Target, a bacterial barstar (barnase inhibitor) domain-containing protein: MNIVAVSIDCSRIADKASFHAVFAEAFGFPSWYGNNMDAWIDCMSSLDDPDAGMTSISVPPDGAVLIKLEKAGGMKARATRQFDDVVECAALVNWRRVQMGARPLLFLAFDDKDI

Starting antibody Fv: VH: EVQLVESGGGLIQPGGSLRLSCVVSGFNVGLYPLSWIRQAPGKGLEWVSVIPVWYPPYYADSVKGRFTISRDSSQNTLYLQMNSLRAEDTAVYYCARGRRRLTAWGQGTLVTVSS VL: DIQMTQSPSPLSASVGDRVTITCQASQDISNYLNWYQQKPGKAPKLLIHDATSLSAGVPSRFSGSGSGTDFTFTISSLQPEDIATYYCQQSLSRHWTFGGGTKVEIK

Computed backbone of the complex, before any changes:
Amino acid sequence: MNIVAVSIDCSRIADKASFHAVFAEAFGFPSWYGNNMDAWIDCMSSLDDPDAGMTSISVPPDGAVLIKLEKAGGMKARATRQFDDVVECAALVNWRRVQMGARPLLFLAFDDKDI
Amino acid sequence: EVQLVESGGGLIQPGGSLRLSCVVSGFNVGLYPLSWIRQAPGKGLEWVSVIPVWYPPYYADSVKGRFTISRDSSQNTLYLQMNSLRAEDTAVYYCARGRRRLTAWGQGTLVTVSS
Amino acid sequence: DIQMTQSPSPLSASVGDRVTITCQASQDISNYLNWYQQKPGKAPKLLIHDATSLSAGVPSRFSGSGSGTDFTFTISSLQPEDIATYYCQQSLSRHWTFGGGTKVEIK
């Protein structure tokens, strides 16, 4: 399985606006990105589909993305909704794909060693 | 092998309604963005609508409020519901897979709106 | 909406000729431009995406160049099977638009 790793510095996330800005920068979402979790699910569901053109990060069809959430402990306390959103919506992306006969696409890794 | 086959075109009077179908094979209709593109006789291509993987559909201004794009994963079919039809809606309607890049197209179905 | 202007239209050329089609966007679209070929009675086919990248299986005589507002599509040596109408399409905005098309004919 080909894994593409993308690091997210969670210390940059404090609210809805910063969450979407950090992910849009890291994954290269379109300039008209809607800055909400429905838009996030739409973009993240297309990481193995360059014809969708929703991201600059792309993996082959048998690949996956490892989202490395660095300094995540501070984010959980500081931006609990955004922390819960990424966990819940990454699971939703994978579940929809599995239900439709595709492989799960998103893996989360948490790293709280920012000191 | 990816295939898209449109049907449901025909002759209809102005003000009438028609539903186009696009049966897809080789992929699940729910895993990819899908578009409708139309071409009036002797004219160029016009984008009509796209249904993203998750986000709500988008429509060209000329059809917004009159046309509805939808899909049914159990039948692996994309639909275009066309209401309040006008003469200027006369065209061959293509379904296509993709969003930024339209890489697979059906052969089209003709809709004629005439009194 | 972003307006796309193609020229020339139509275009006549001989087999073996270098054919050039231009496309101008009403605003900067970076490299978000595609080229489609449509043969008579057929659905369009994507030839070039992102201004310069050939789609799989597309012959190397086709090429694209440009960025920003001005784009060029080239057939280095026109073949009889290249009789078609060619469309540019911007993919920057969510409301995508096509150019008016350039019909290429053999003299």

The site combines an acidic helical stretch (target D38 to S46), a helical patch around target R96, and loops bearing target W32 and D49 to M54. Numbering is sequential along each chain, with antibody residues marked heavy or light. Every structure and binding outcome here is computed, not measured.

## Variant 1

Problem: Heavy P52 grazes target D42, while heavy W54 packs against target D38, I41, D42, L92 and R96. Is the target predicted to be bound less tightly after heavy P52K and W54Q?

Solution: Yes, far less tightly. Heavy Q54 hydrogen-bonds to target D38 and R96 but packs against less of the site. Losing the aromatic ring, the proline's rigidity or both may be responsible.

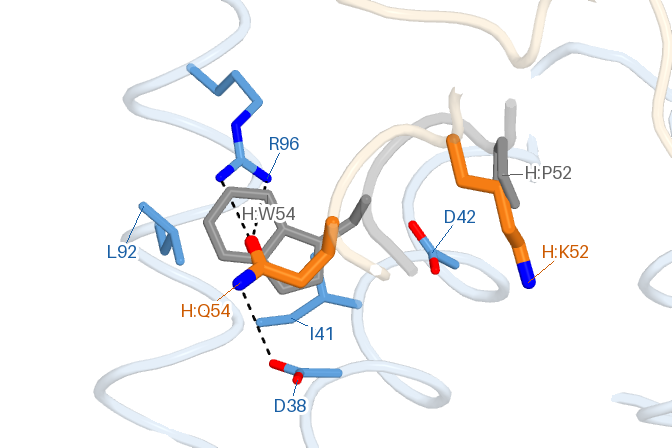
Heavy W54Q and P52K near target D38, D42 and R96, with old side chains gray, new ones orange and target residues blue. Throughout, dashed lines are the polar contacts of just the one model drawn; the text goes by what most predictions agree on, which may be fewer bonds.

## Variant 2

Problem: Heavy Y32 rests on target D49, and light R94 on target W32. Is predicted binding preserved, improved or reduced following heavy Y32N and light R94P?

Solution: Greatly reduced. The model finds no reliable binding arrangement. Both replacements are shorter and could give up packing surface.

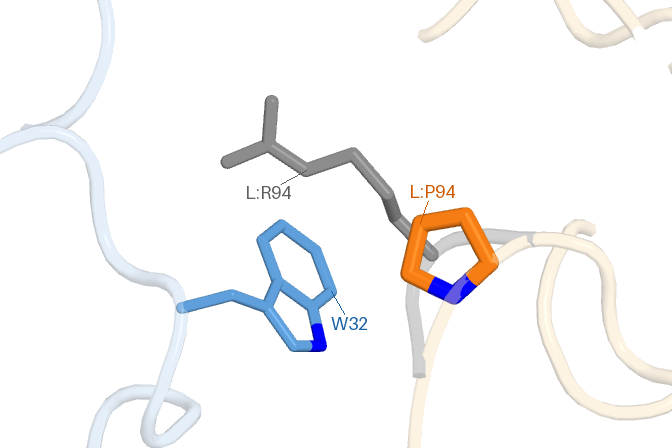
Light R94P beside target W32, overlaid on the lead's pose.

## Variant 3

Problem: Heavy N28 contacts target M100, and light S93 brushes target W32. Are heavy N28F and light S93W an expected help, hindrance or neither?

Solution: A large hindrance. The antibody's placement becomes uncertain, perhaps because one or both bulky rings lack room.

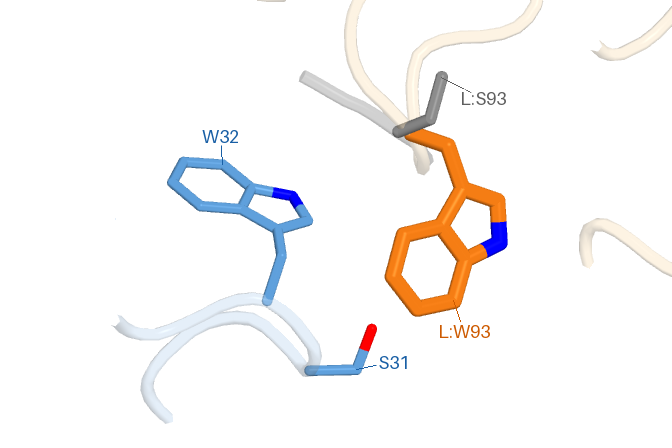
Light S93W near target S31 and W32, overlaid on the lead's pose.

## Variant 4

Problem: Heavy Y58 and light S93 each touch target W32 only lightly. Is the variant with heavy Y58I and light S93G predicted to bind worse than the current lead?

Solution: No, it is about equivalent, and the lead stays. Heavy I58 makes no consistent contact and light G93 still brushes the tryptophan, suggesting neither original side chain contributes much.

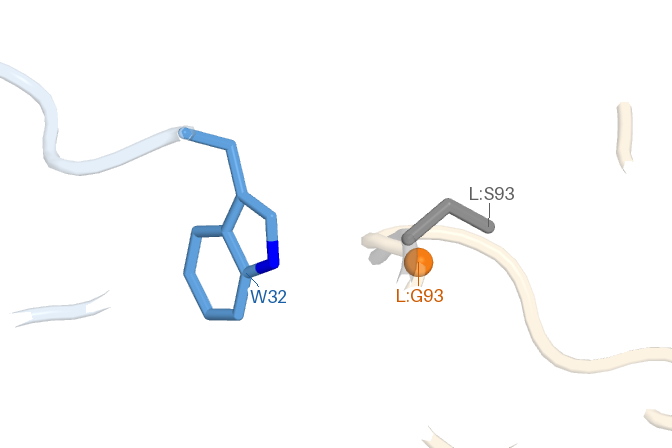
Light S93G beside target W32.

## Variant 5

Problem: Heavy R100 makes backbone hydrogen bonds with target D51 and A52 and packs against G53; light R94 lies on target W32. Would heavy R100K with light R94K be expected to outcompete the current lead?

Solution: Yes, plausibly, and this becomes the current lead. Both lysines keep the same contacts, along with a positive charge suited to an acidic site. The contacts do not explain the gain or show which mutation supplies it.

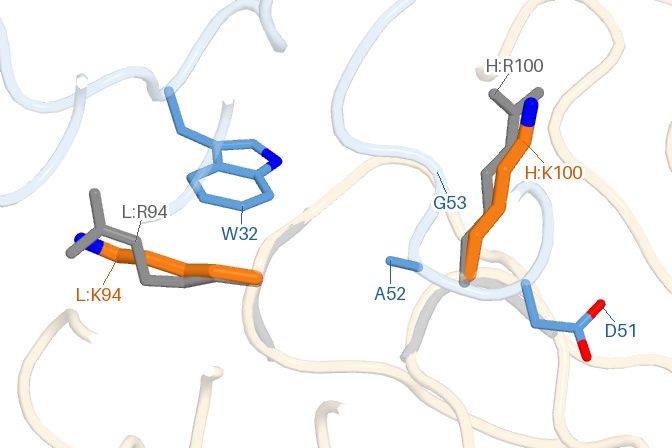
Heavy R100K and light R94K with target W32, D51, A52 and G53.

## Variant 6

Problem: Heavy P52 skims target D42, and heavy Y55 covers target D38, A39 and D42. Does modelled binding weaken after heavy P52L and Y55R?

Solution: Yes, sharply, with no dependable pose. Arginine complements the aspartates in charge, but that may not make up for losing a flat ring or altering the loop's shape.

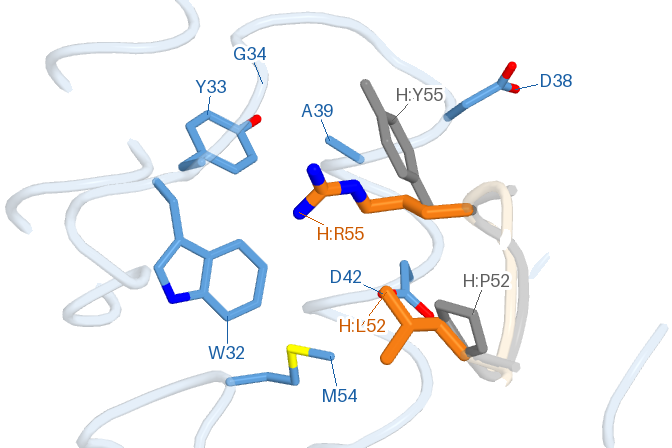
Heavy Y55R and P52L near target D38, A39 and D42.

## Variant 7

Problem: Heavy P52 sits at the edge of target D42, while heavy K100 follows target D51 to G53. Do heavy P52Y and K100Y preserve, improve or reduce predicted binding?

Solution: They reduce it severely, leaving the pose unresolved. The tyrosines may crowd their loops, and one removes a positive charge near the acidic target loop.

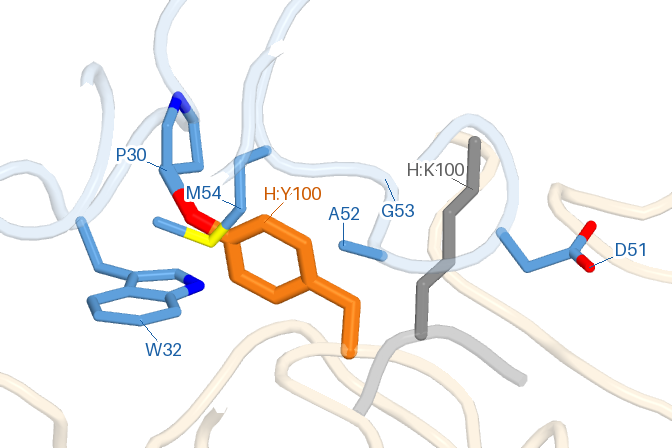
Heavy K100Y near target W32 and D51 to M54.

## Variant 8

Problem: Heavy Y55 lies over target D38, A39 and D42, and heavy K100 bonds to the backbone of target D51 and A52. What is the computed verdict on heavy Y55F and K100L: help, hindrance or neither?

Solution: A major hindrance, with no trustworthy placement. Removing a hydroxyl and a charge may leave the antibody too greasy for this polar surface.

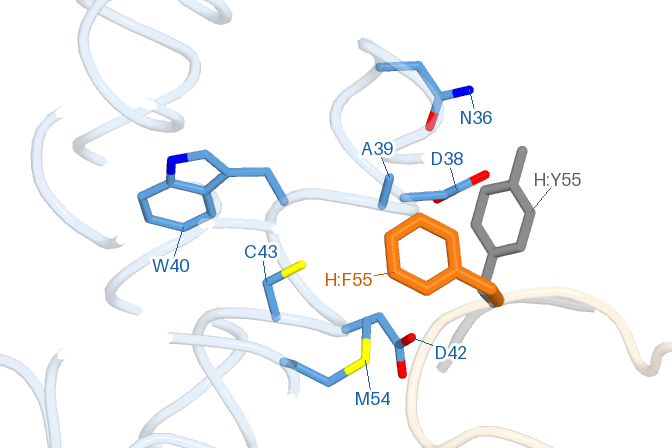
Heavy Y55F near target N36, D38, A39 and D42, overlaid on the lead's pose.

## Variant 9

Problem: Heavy P52 scarcely reaches target D42. Heavy R101 forms a salt bridge with target D51 and hydrogen-bonds to the backbone of target P50 and D51. Is the heavy P52K, R101Q variant a worse predicted binder than the current lead?

Solution: Yes, far worse, and its position is uncertain. Glutamine cannot form the salt bridge, although heavy P52K, shared with variant 1, could also be responsible.

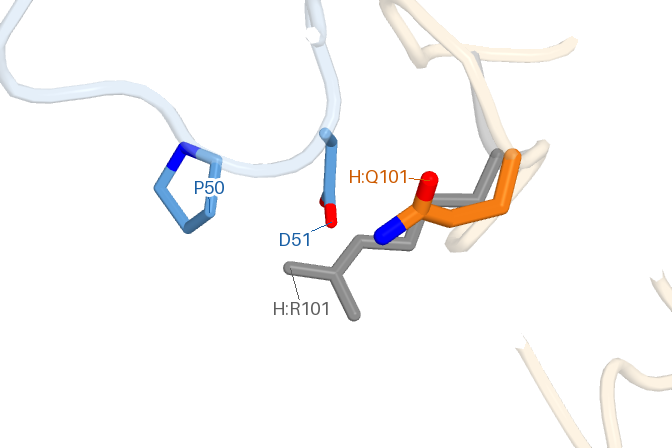
Heavy R101Q beside target P50 and D51, overlaid on the lead's pose.

## Variant 10

Problem: Heavy T103 hydrogen-bonds to target D51, and light K94 packs against target W32. Would heavy T103P with light K94E outcompete the current lead in the model?

Solution: No, plausibly it would lose. Both new residues still pack against their partners, but the threonine's hydrogen bond goes, as do backbone bonds from heavy R99 to target D51 and heavy V53 to target R96. Glutamate may be unwelcome facing an aromatic ring on an acidic surface.

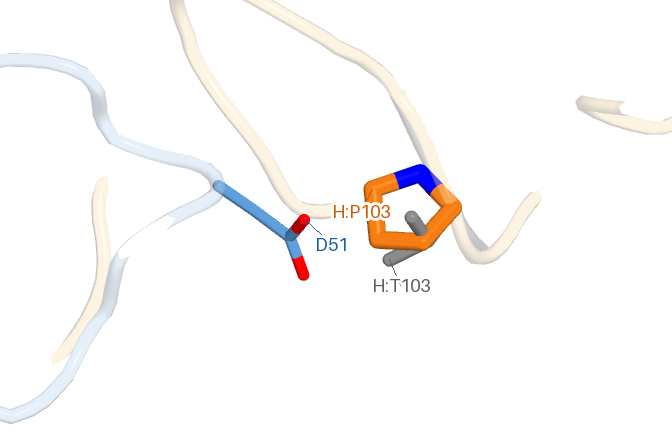
Heavy T103P beside target D51.

## Variant 11

Problem: Heavy W54 hydrogen-bonds to target D38 and reaches L92 and R96, while heavy Y55 packs on target D38, A39 and D42. Is looser binding predicted after heavy W54Y and Y55F?

Solution: Yes, much looser, with no settled pose. Heavy Y55F also appears in variant 8, hinting that the hydroxyl matters. It bonds to target N36 in the starting design, though not in the current lead.

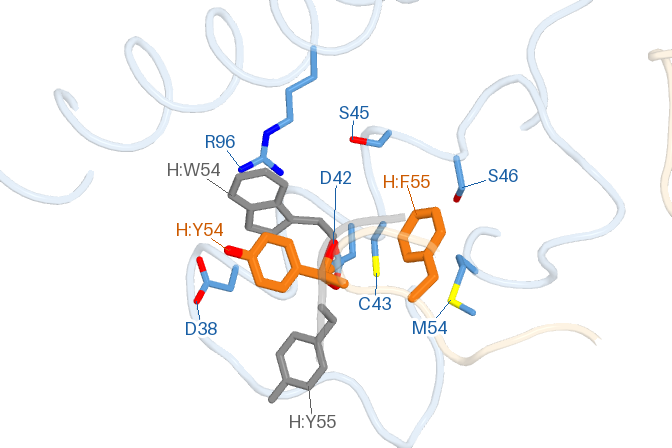
Heavy W54Y and Y55F near target D38, D42 and R96.

## Variant 12

Problem: Heavy R101 grips target P50 and D51, and heavy T103 hydrogen-bonds to that same aspartate. Is expected binding preserved, improved or reduced by heavy R101K and T103I?

Solution: Greatly reduced. Heavy K101 keeps the salt bridge but loses target P50, and heavy I103 only packs. Heavy residues 99 to 101 all lose their backbone bonds to target D51, suggesting charge alone cannot keep the loops aligned.

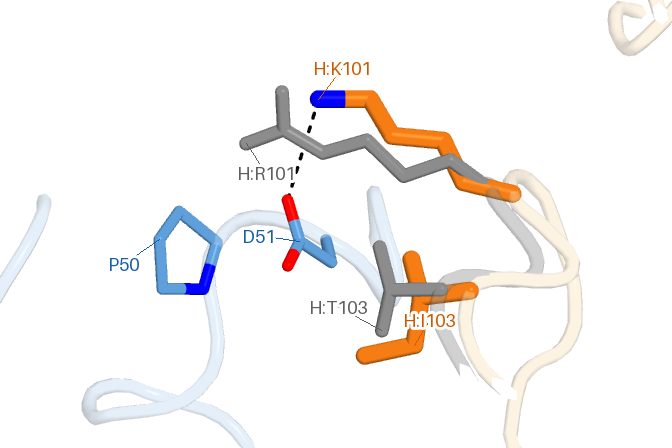
Heavy R101K and T103I with target P50 and D51.

## Variant 13

Problem: Heavy P33 packs against target A52, and heavy Y55 against target D38, A39 and D42. Are heavy P33R and Y55Q predicted to help, hinder or do neither?

Solution: They hinder. Heavy R33 leaves target A52 and merely grazes W32. Heavy Q55 gains a hydrogen bond to target D42 but no longer covers D38. The lost packing probably outweighs the new bond.

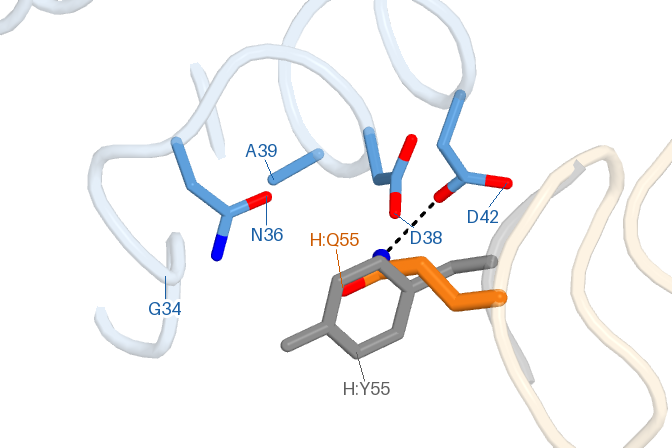
Heavy Y55Q near target D38, A39 and D42.

## Variant 14

Problem: Heavy W54 spans target D38, I41, D42, L92 and R96, and heavy T103 bonds to target D51. Is the heavy W54Y, T103P variant computed to bind worse than the current lead?

Solution: No, it is better and becomes the current lead. Heavy Y54 keeps most of the packing, losing target L92 and the hydrogen bond to D38. Heavy P103 packs on target D51 without bonding and may stiffen its loop. Heavy R71 no longer sits near the like-charged target R96, which could help, though heavy G30 loses its bond there. Each mutation fared poorly with another partner, so neither can be credited alone.

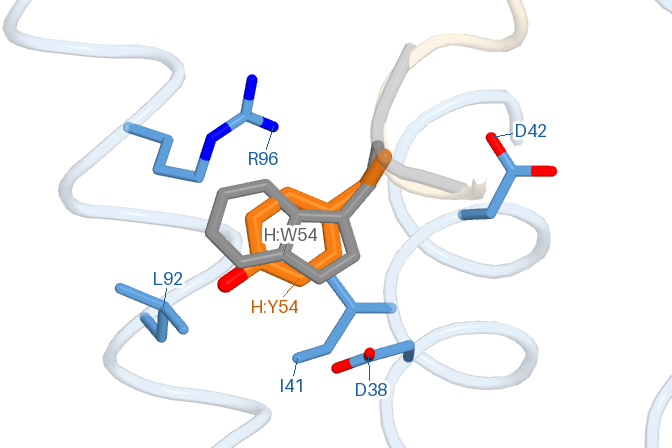
Heavy W54Y with target D38, I41, D42, L92 and R96.

## Variant 15

Problem: Heavy P56 has no lasting target contact, and light L92 makes a backbone hydrogen bond to target W32. Would heavy P56N with light L92Y be predicted to outcompete the current lead?

Solution: Plausibly not; they look evenly matched, so the lead stays. Heavy N56 also lacks steady contact, and light Y92 keeps the backbone bond, which probably depends little on the side chain. Heavy Y55 regains its bond to target N36 without evident benefit.

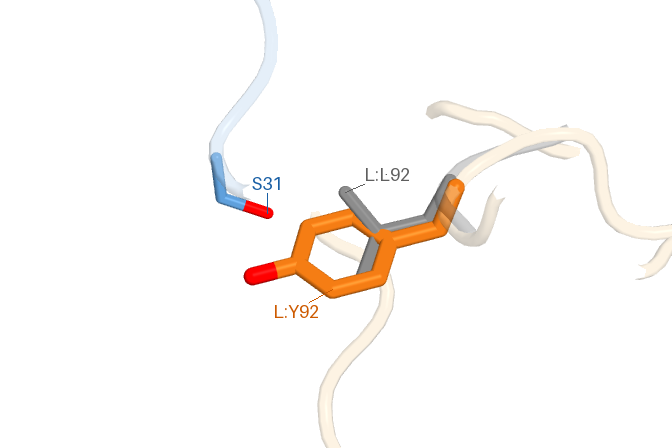
Light L92Y near target S31.

## The final design

Variant 14 is the best overall, carrying heavy W54Y, R100K and T103P and light R94K. It is predicted to bind better than the start, with a confidently modelled interface.

Final sequence: VH: EVQLVESGGGLIQPGGSLRLSCVVSGFNVGLYPLSWIRQAPGKGLEWVSVIPVYYPPYYADSVKGRFTISRDSSQNTLYLQMNSLRAEDTAVYYCARGRKRLPAWGQGTLVTVSS VL: DIQMTQSPSPLSASVGDRVTITCQASQDISNYLNWYQQKPGKAPKLLIHDATSLSAGVPSRFSGSGSGTDFTFTISSLQPEDIATYYCQQSLSKHWTFGGGTKVEIK

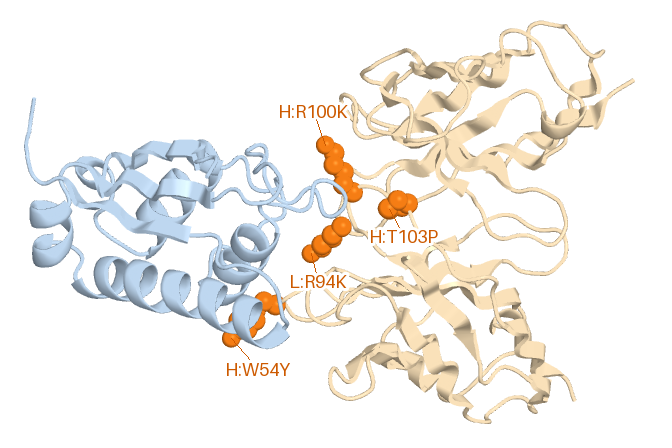
The final complex, with target pale blue, antibody pale orange and side chains that differ from the start as orange spheres.

## What this target wants

Against the helix bearing target D38 to D42, the predictions favor aromatic packing, with tyrosine or tryptophan at heavy 54 and tyrosine at heavy 55. Along target P50 to M54, they favor the basic run of heavy R99, K100 and R101, combining backbone hydrogen bonds with a salt bridge to target D51. Proline at heavy 103 works alongside heavy Y54. Lysine at light 94 suits target W32, while heavy N28, L31, Y32 and P33 supply surrounding packing.

The predictions disfavor replacing heavy P52, Y55 or R101, putting hydrophobic residues at heavy 100 or glutamate or proline at light 94, and adding bulky rings at heavy 28 and light 93. Since all mutations come in pairs, these warnings about single positions remain inferences.